# Mutations in an antibody Fv designed against ZapA

The target was ZapA, a cell division protein from Bacillus thuringiensis. The site lay mostly on helices, where hydrophobic side chains sat among acidic and basic ones.

Target sequence: MSQQKGKKSRINVEIYGQQYSVVGDESTSHIRMVAAIVDDKMRELNAKNPSLDTSRLAVLTAVNVIHDYIKLKEEHEKLKESMTKKGME

Starting Fv: VH: EVQLVQSGAEVKKPGSSVKVSCKASGGTLSGYFVSWVRQAPGQGLEWMGGILPVSGTTNYAQKFQGRVTITADESTSTAYMELSSLRSEDTAVYYCARPDSYDPFYQFELLSWGQGTLVTVSS VL: NFMLTQPHSVSESPGKTVTISCTRSSGKGKLPFVYWYQQRPGSAPTTVIYRDDKRPSGVPDRFSGSIDSSSNSASLTISGLKTEDEADYYCQSWSVWKKIIVFGGGTKLTVL

The two are predicted to dock like this:
């Protein structure tokens, strides 16, 4: 079988008071940043929805993150279209 | 290597407006979120807002909302920051900055900086 | 909005090591990516660290960045201090969701 360079990162992160071991192809700095973004979003949504338990808060967070991803993806497609039309270097 | 070249120093009276330009040389601004950061004498760096030129989308710091207008001209690779109703406290060096990548994940990085534009507000 | 707190000043002798802290001191959220800028008098800021611990081309490896998650802080470490390192240093981060950029108050490094 082919030999591949192991680039998996493993880091313990804290998200909304709970510890997780996260493994991925990205650097530990990138994984830490992703965890910080999720944690920040959960805290924002909790401030707006203080009666939610953690489980429901996590689901709401996932919904909001996917919504934001879709909006960002749409914005990125507009950018790609504009660059193609202008012949961007 | 992109260079961000800003317009020259300005002296303004209170109550007037100033418009500072930031032109990309050796690169572009179109796909990059361009930020404006100011620094009053002896003070720290303060983010004012920015623009994504290709879409015209702007974000402003709450402190400057209503007084700052940030625009861009894609044909000249130039961003502009206009600050109205100037006060003596607006005396500062105004910088533009942008990321080196248009990846949305890194869009708010400030990796390339202009040389700065001194705006002096005095009567 | 969150705030980034830095010491007002630090000093150290040539050849020694200094560390400048940057702490998210308000709110409960975790510190996102941290960036460090050097500013010499009369000059524009320049990036010395991006994305926590990466150096742009041309920045000496005696500059390093780190994150301490337990204290919700970042550090800029400069080893082998040179007199040319005397400058103001700013940390910076941003909020992805609020789409705002936040600077620390700055730290004056004196090399004596």
């Amino acid at each position: 079988m082919s030999q591949q360079k192991g680039k998996k990162s493993r880091i313990n992160v804290e998200i909304y008071g709970q510890q997780y071991s996260v493994v991925g192809d990205e650097s530990t700095s990138h994984i830490r940043m992703v965890a910080a973004i999720v944690d920040d979003k959960m805290r924002e949504l909790n401030a707006k929805n203080p009666s939610l338990d953690t489980s429901r808060l996590a689901v709401l967070t996932a919904v909001n993150v996917i919504h934001d991803y879709i909006k960002l993806k749409e914005e990125h497609e507009k950018l790609k279209e504009s660059m193609t039309k202008k012949g961007m270097e | 290597e992109v260079q961000l070249v800003q317009s020259g120093a300005e002296v303004k009276k209170p109550g007037s407006s100033v418009k500072v330009s930031c032109k990309a040389s050796g690169g572009t601004l179109s796909g990059y979120f361009v930020s404006w950061v100011r620094q009053a004498p002896g003070q720290g760096l303060e983010w004012m807002g920015g623009i994504l030129p290709v879409s015209g989308t702007t974000n402003y710091a709450q402190k400057f909302q209503g007084r700052v207008t940030i625009t861009a001209d894609e044909s000249t690779s130039t961003a502009y920051m206009e600050l109205s109703s100037l006060r003596s406290e607006d005396t500062a060096v105004y910088y533009c900055a942008r990321p080196d990548s248009y990846d949305p994940f890194y869009q708010f990085e400030l990796l390339s900086w202009g040389q700065g534009t001194l705006v002096t507000v005095s009567s | 909005n969150f705030m980034l707190t830095q010491p007002h000043s630090v000093s150290e002798s040539p050849g020694k090591t200094v560390t400048i802290s940057c702490t998210r001191s308000s709110g409960k959220g975790k510190l996102p990516f941290v960036y460090w800028y050097q500013q010499r008098p009369g000059s524009a800021p320049t990036t010395v660290i991006y994305r926590d611990d990466k150096r742009p081309s041309g920045v000496p490896d005696r500059f390093s960045g780190s994150i301490d998650s337990s204290s919700n802080s970042a550090s800029l470490t400069i080893s082998g201090l040179k007199t040319e390192d005397e400058a103001d240093y700013y940390c910076q981060s941003w909020s992805v969701w609020k789409k705002i950029i936040v600077f620390g108050g700055g730290t004056k490094l004196t090399v004596l």

All structures and effects on binding were computed and, however reasonable they seem, were not measured. Numbering runs sequentially along each chain. Antibody residues are marked heavy or light, and all others belong to ZapA. Each mutant was made from, and compared with, the incumbent, the best design up to that point.

## Heavy F105Y and light F33S

Heavy F105Y in CDR-H3 with light F33S in CDR-L1 left predicted binding about the same. Heavy Phe105 had rested against His30, Met33 and Ile37, and light Phe33 against Ser29, His30 and Met33. Both replacements only grazed ZapA. New contacts, including those from heavy Tyr106 to His30 and Met33, may have compensated. The starting design remained the incumbent.

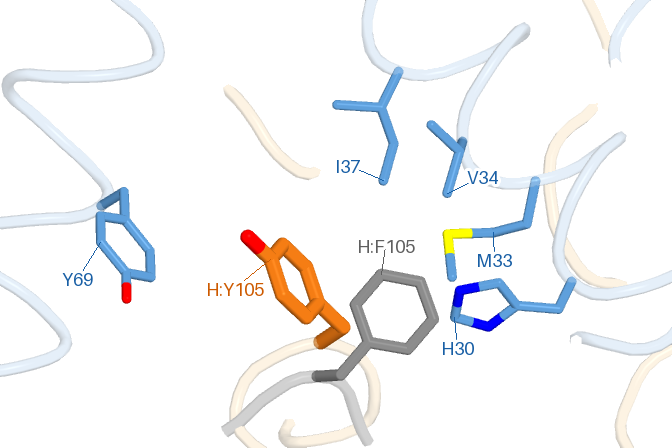
Heavy F105Y is shown with the old side chain gray, the new one orange, and ZapA His30, Met33, Ile37 and Tyr69 blue. Each close-up shows one of several predicted models, with close polar atoms joined by dashes; the text counts only contacts that most of the models share.

## Heavy F105I and light S95R

Predicted affinity was essentially unchanged by heavy F105I with light S95R, and the pair was set aside. Heavy Ile105 kept none of the phenylalanine's packing. In CDR-L3, light Arg95 formed a salt bridge with Asp40, which the serine had scarcely reached, while light Arg24 lost its bridge to that residue.

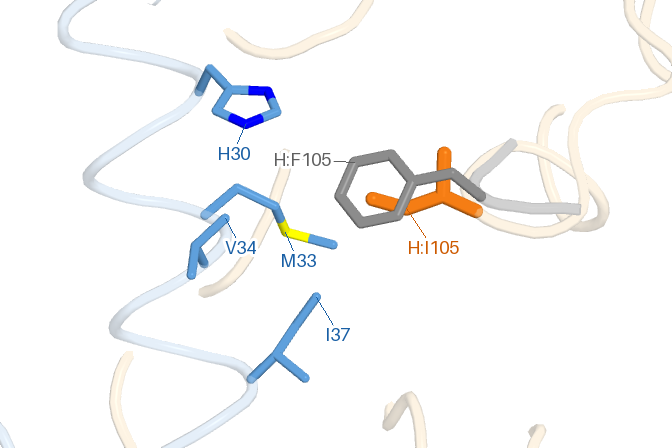
Heavy F105I is shown beside ZapA His30, Met33, Val34 and Ile37.

## Heavy F105I

With heavy F105I alone, the Fv was predicted to bind worse and was discarded. The complex could not be modelled reliably, so lost aromatic packing was only a possible cause. Comparison with the preceding mutant suggested that light S95R had offset the cost.

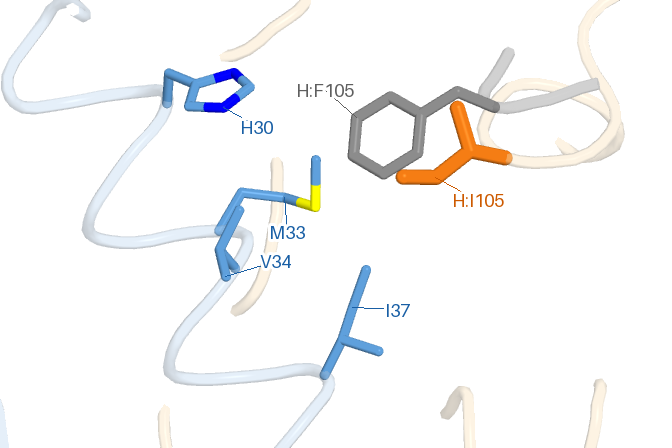
Heavy F105I is drawn with ZapA His30, Met33, Val34 and Ile37.

## Heavy Y102P

Heavy Y102P in CDR-H3 made little difference to predicted binding and was not retained. The tyrosine had lain against Met83, whereas proline merely brushed Leu79. Salt bridges to Lys86 and Asp40 also disappeared, perhaps balanced in part by heavy Leu52 meeting Glu75.

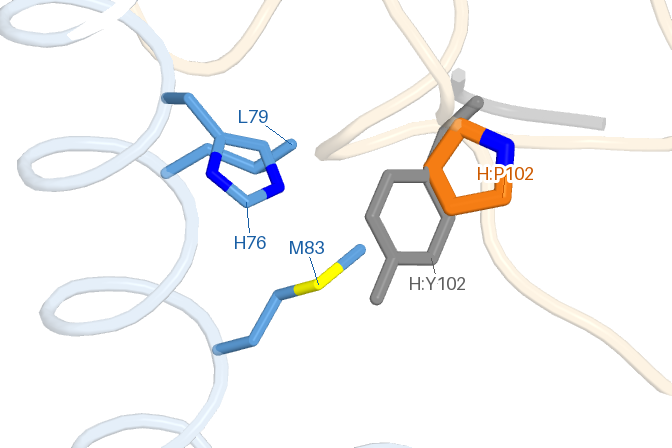
Heavy Y102P is shown near ZapA His76, Leu79 and Met83.

## Heavy V54Y, light W94Y and light S95R

Together, heavy V54Y, light W94Y and light S95R were predicted to boost binding greatly, and this mutant became the incumbent. Heavy Tyr54 in CDR-H2 kept the valine's contact with Leu79, while light Tyr94 in CDR-L3 gave up most of the tryptophan's contact with Met33. Light Arg95 again replaced light Arg24 as the partner of Asp40. That charge pair plausibly contributed, but the gain could not be assigned to one mutation.

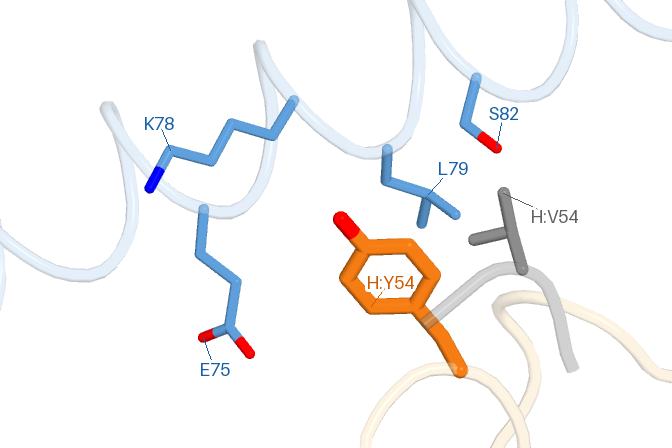
Heavy V54Y is shown with ZapA Glu75, Lys78, Leu79 and Ser82.

## Light D52N

Predicted affinity decreased sharply with light D52N in CDR-L2, which was rejected. Light Asp52 had made a hydrogen bond to Ser29 and a salt bridge to Arg32. Asparagine, similar in size but neutral, kept only the hydrogen bond, and the backbone bond from light Leu31 to Arg32 was also lost. The negative charge therefore appeared important.

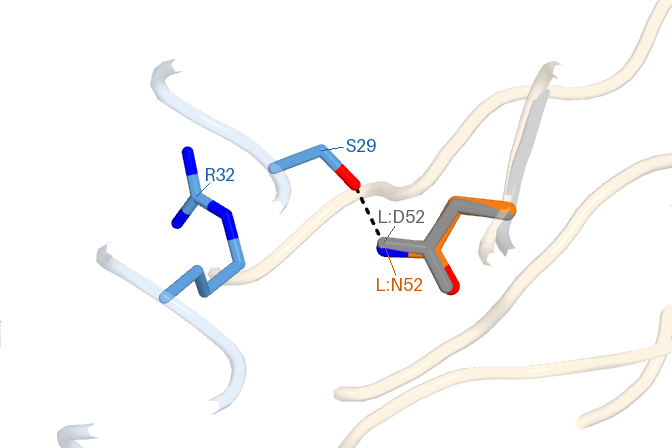
Light D52N is shown with ZapA Ser29 and Arg32.

## Heavy Y106H, light P32E and light V96I

The mutant carrying heavy Y106H, light P32E and light V96I was far less likely to bind, by the model, and was dropped. In CDR-L1, light Glu32 lay against Arg32 and Ala36 without the proline's backbone hydrogen bond to Arg32. Heavy His106 reached Met33, where the tyrosine had only skimmed His30, and light Ile96 kept the Ile37 contact while adding a backbone bond to Asp40. However, the Fv shifted, and light Lys30 lost packing against Glu14 and Ala36. Removing the rigid proline may have unsettled the loop.

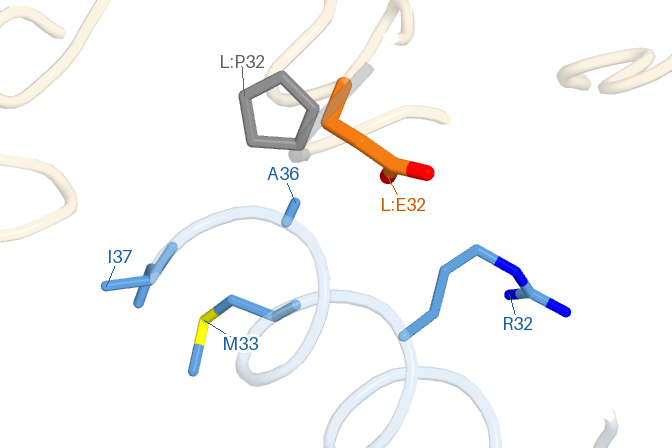
Light P32E is shown among ZapA Arg32, Met33, Ala36 and Ile37.

## Heavy Y102T and heavy F105I

Predicted binding was stronger with heavy Y102T and heavy F105I, and both were carried forward. Heavy Tyr102 had touched Met83, and heavy Phe105 had touched Ile37 and Leu72, yet neither smaller replacement held a persistent contact. The contacts did not explain the gain. Since heavy F105I alone had fared worse in the starting design, its effect probably depended on the surrounding sequence.

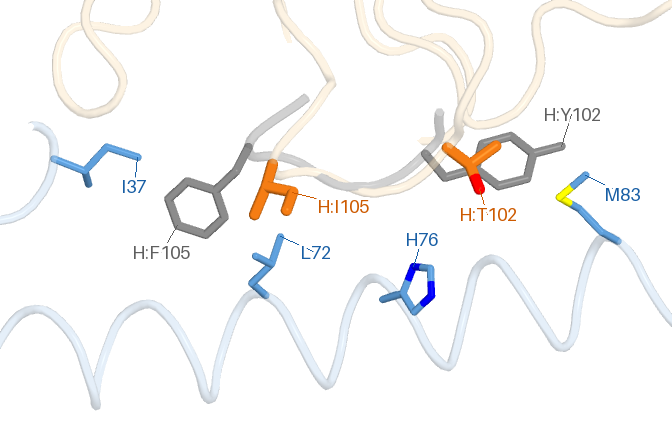
Heavy Y102T and F105I are shown with ZapA Ile37, Leu72, His76 and Met83.

## Heavy D100E, heavy I105P and light K30G

Heavy D100E, heavy I105P and light K30G were predicted to diminish binding severely, so the incumbent stood. Neither heavy position engaged ZapA consistently before or after. Light Lys30 in CDR-L1 had stretched along Glu14, Ala36 and Asp39 and formed a salt bridge with Glu14, whereas glycine preserved only the backbone bond to Asp39. Losing the lysine was a likely cause, although the heavy mutations might also have altered CDR-H3.

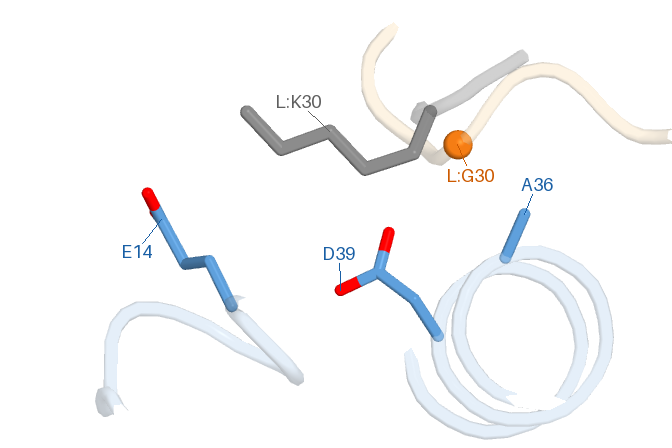
Light K30G is shown beside ZapA Glu14, Ala36 and Asp39.

## Light K28E and light K30Q

With light K28E and light K30Q, predicted binding was weaker, and neither was kept. Light Glu28 largely withdrew from Arg43, against which the lysine had rested. Light Gln30 still lay against Glu14 and Ala36 but could not form the salt bridge. This suggested that packing alone did not replace the positive charge, though the mutations were not separated.

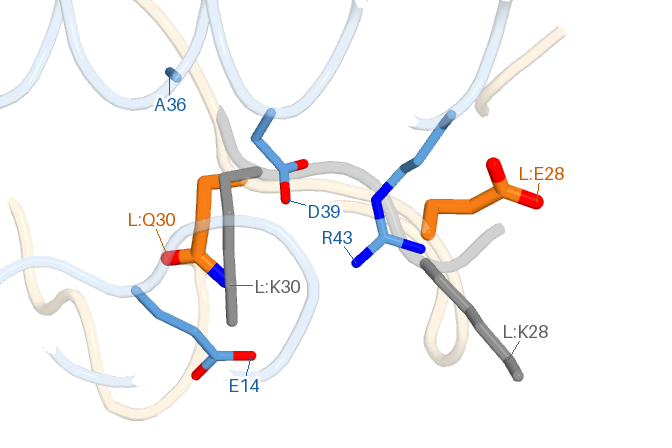
Light K28E and K30Q are shown with ZapA Glu14, Ala36, Asp39 and Arg43.

## Heavy P104V and light P56R

The combination of heavy P104V and light P56R was predicted to bind about as well as the incumbent, which stayed. In CDR-H3, valine took over the proline's nonpolar contact with Leu72. Light position 56 in CDR-L2 made no lasting contact with either side chain.

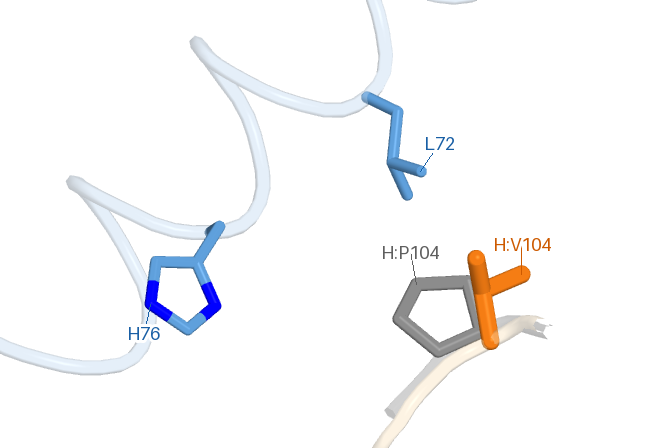
Heavy P104V is shown near ZapA Leu72 and His76.

## Heavy P104Q

Heavy P104Q left predicted affinity about level and was not adopted. Glutamine also leaned on Leu72, suggesting that this contact did not require the proline ring.

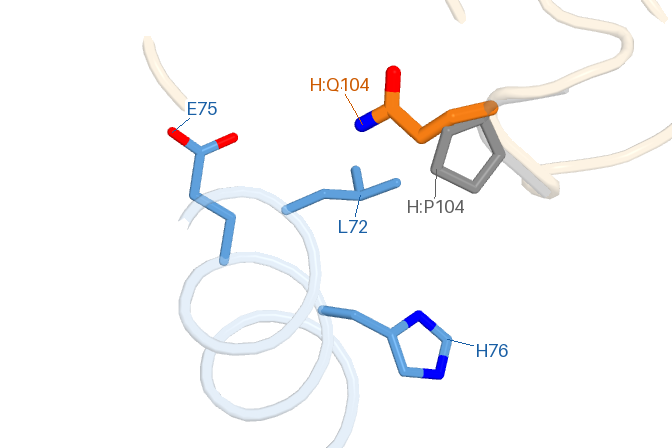
Heavy P104Q is shown with ZapA Leu72, Glu75 and His76.

## Heavy S30Y

Predicted affinity increased with heavy S30Y in CDR-H1, giving a new incumbent. Serine had hardly reached Leu79. Tyrosine spread across Leu79, Met83, Lys86 and Met88 and hydrogen-bonded to Ser82, while heavy Tyr54, heavy Thr102 and heavy Pro104 gained contacts as well. The large ring probably suited this patch by covering nonpolar surface that serine had left exposed.

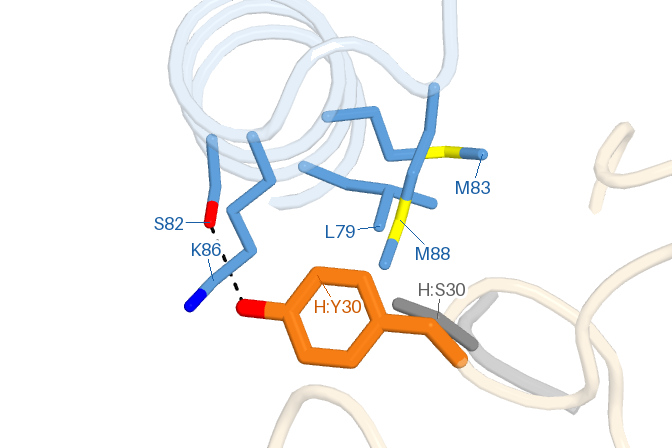
Heavy S30Y is shown among ZapA Leu79, Ser82, Met83, Lys86 and Met88.

## Heavy Y30F, heavy I105F and light K30G

The mutant with heavy Y30F, heavy I105F and light K30G was predicted to bind much worse and was discarded. Heavy Phe30 retained most of the tyrosine's packing but lost the Ser82 hydrogen bond, and heavy Phe105 touched Met33 as isoleucine had in the incumbent. Light Gly30 lost the Glu14 salt bridge and nearly all of the lysine's packing. Both mutants containing light K30G had thus fared badly, implicating it without isolating it.

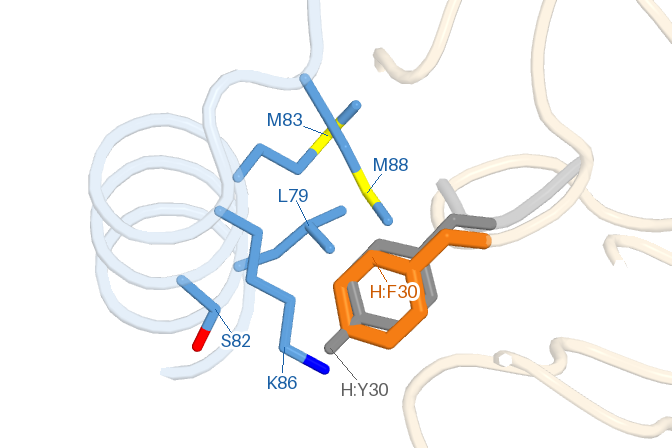
Heavy Y30F is shown with ZapA Leu79, Ser82, Met83, Lys86 and Met88.

## Light G29N

Light G29N in CDR-L1 had no appreciable effect on predicted binding, and the glycine was kept. Asparagine hydrogen-bonded to Asp40, where glycine had only grazed Asp39 and Arg43. Light Trp97 meanwhile lost contact with Asp68, possibly cancelling any benefit.

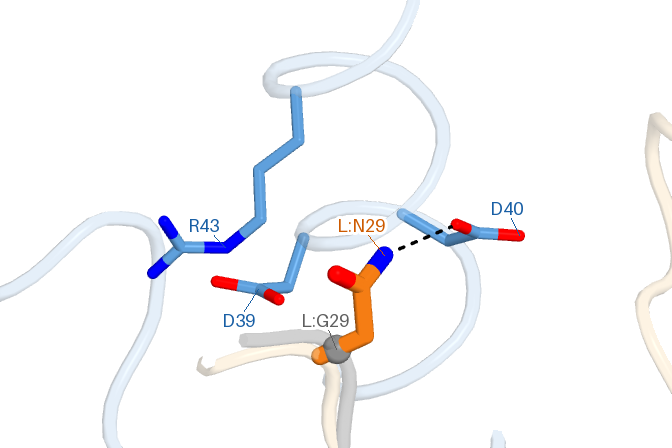
Light G29N is shown beside ZapA Asp39, Asp40 and Arg43.

## Light P32E and light F33Q

Light P32E with light F33Q was predicted to diminish binding, and the incumbent was retained. Light Glu32 kept the backbone bond to Arg32 but brought a negative charge close to Asp40. Light Gln33 still touched Met33 but traded the ring's packing against Ser29 and His30 for a hydrogen bond to Ser29. Light Trp97 lost its hold on Ile37 and Asp40 while gaining a bond to Glu44. Charge repulsion and lost packing may both have contributed.

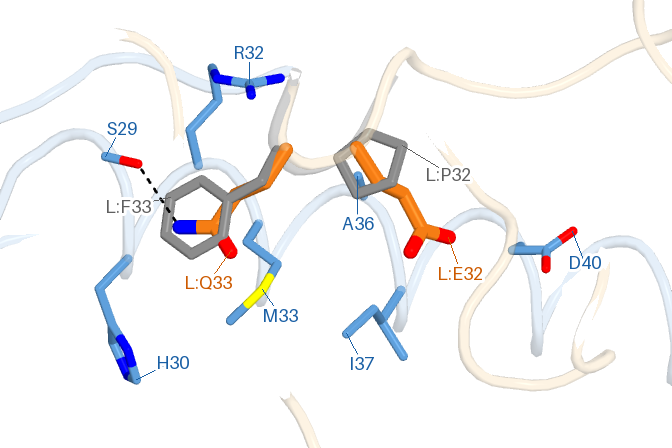
Light P32E and F33Q are shown with ZapA Ser29, His30, Arg32, Met33 and Asp40.

## The final design

The best design was the incumbent established by heavy S30Y. It also carried heavy V54Y, Y102T and F105I and light W94Y and S95R. It was predicted to bind far better than the starting Fv, and its interface was modelled with confidence.

Final Fv: VH: EVQLVQSGAEVKKPGSSVKVSCKASGGTLYGYFVSWVRQAPGQGLEWMGGILPYSGTTNYAQKFQGRVTITADESTSTAYMELSSLRSEDTAVYYCARPDSTDPIYQFELLSWGQGTLVTVSS VL: NFMLTQPHSVSESPGKTVTISCTRSSGKGKLPFVYWYQQRPGSAPTTVIYRDDKRPSGVPDRFSGSIDSSSNSASLTISGLKTEDEADYYCQSYRVWKKIIVFGGGTKLTVL

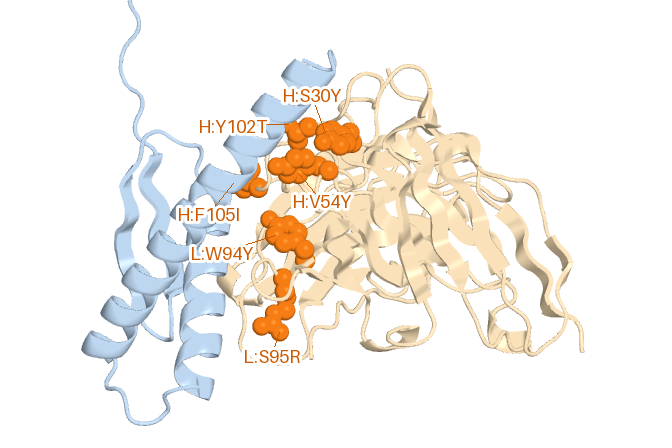
The final complex is shown with ZapA pale blue, the Fv pale orange, and side chains that differ from the start as orange spheres.

## What ZapA wanted from a binder

On the light chain, the predictions favored complementary charges: light Lys30 at Glu14, light Asp52 at Arg32 and light Arg95 at Asp40. Alongside these, the ring of light Phe33 covered Ser29, His30 and Met33, and light Trp97, never itself mutated, spanned Ile37, Asp40, Lys41, Val65 and Asp68.

On the heavy chain, they favored a large aromatic residue, heavy Tyr30, over Leu79, Met83 and Met88, with heavy Tyr54 also lying against Leu79. Heavy position 104 accepted proline, valine or glutamine, while the choice at heavy position 105 appeared to depend on context.

The predictions argued most directly against neutralizing light Asp52. From combined mutations only, they also disfavored removing light Lys30 or replacing light Pro32 with glutamate. An added hydrogen bond did not by itself ensure stronger predicted binding.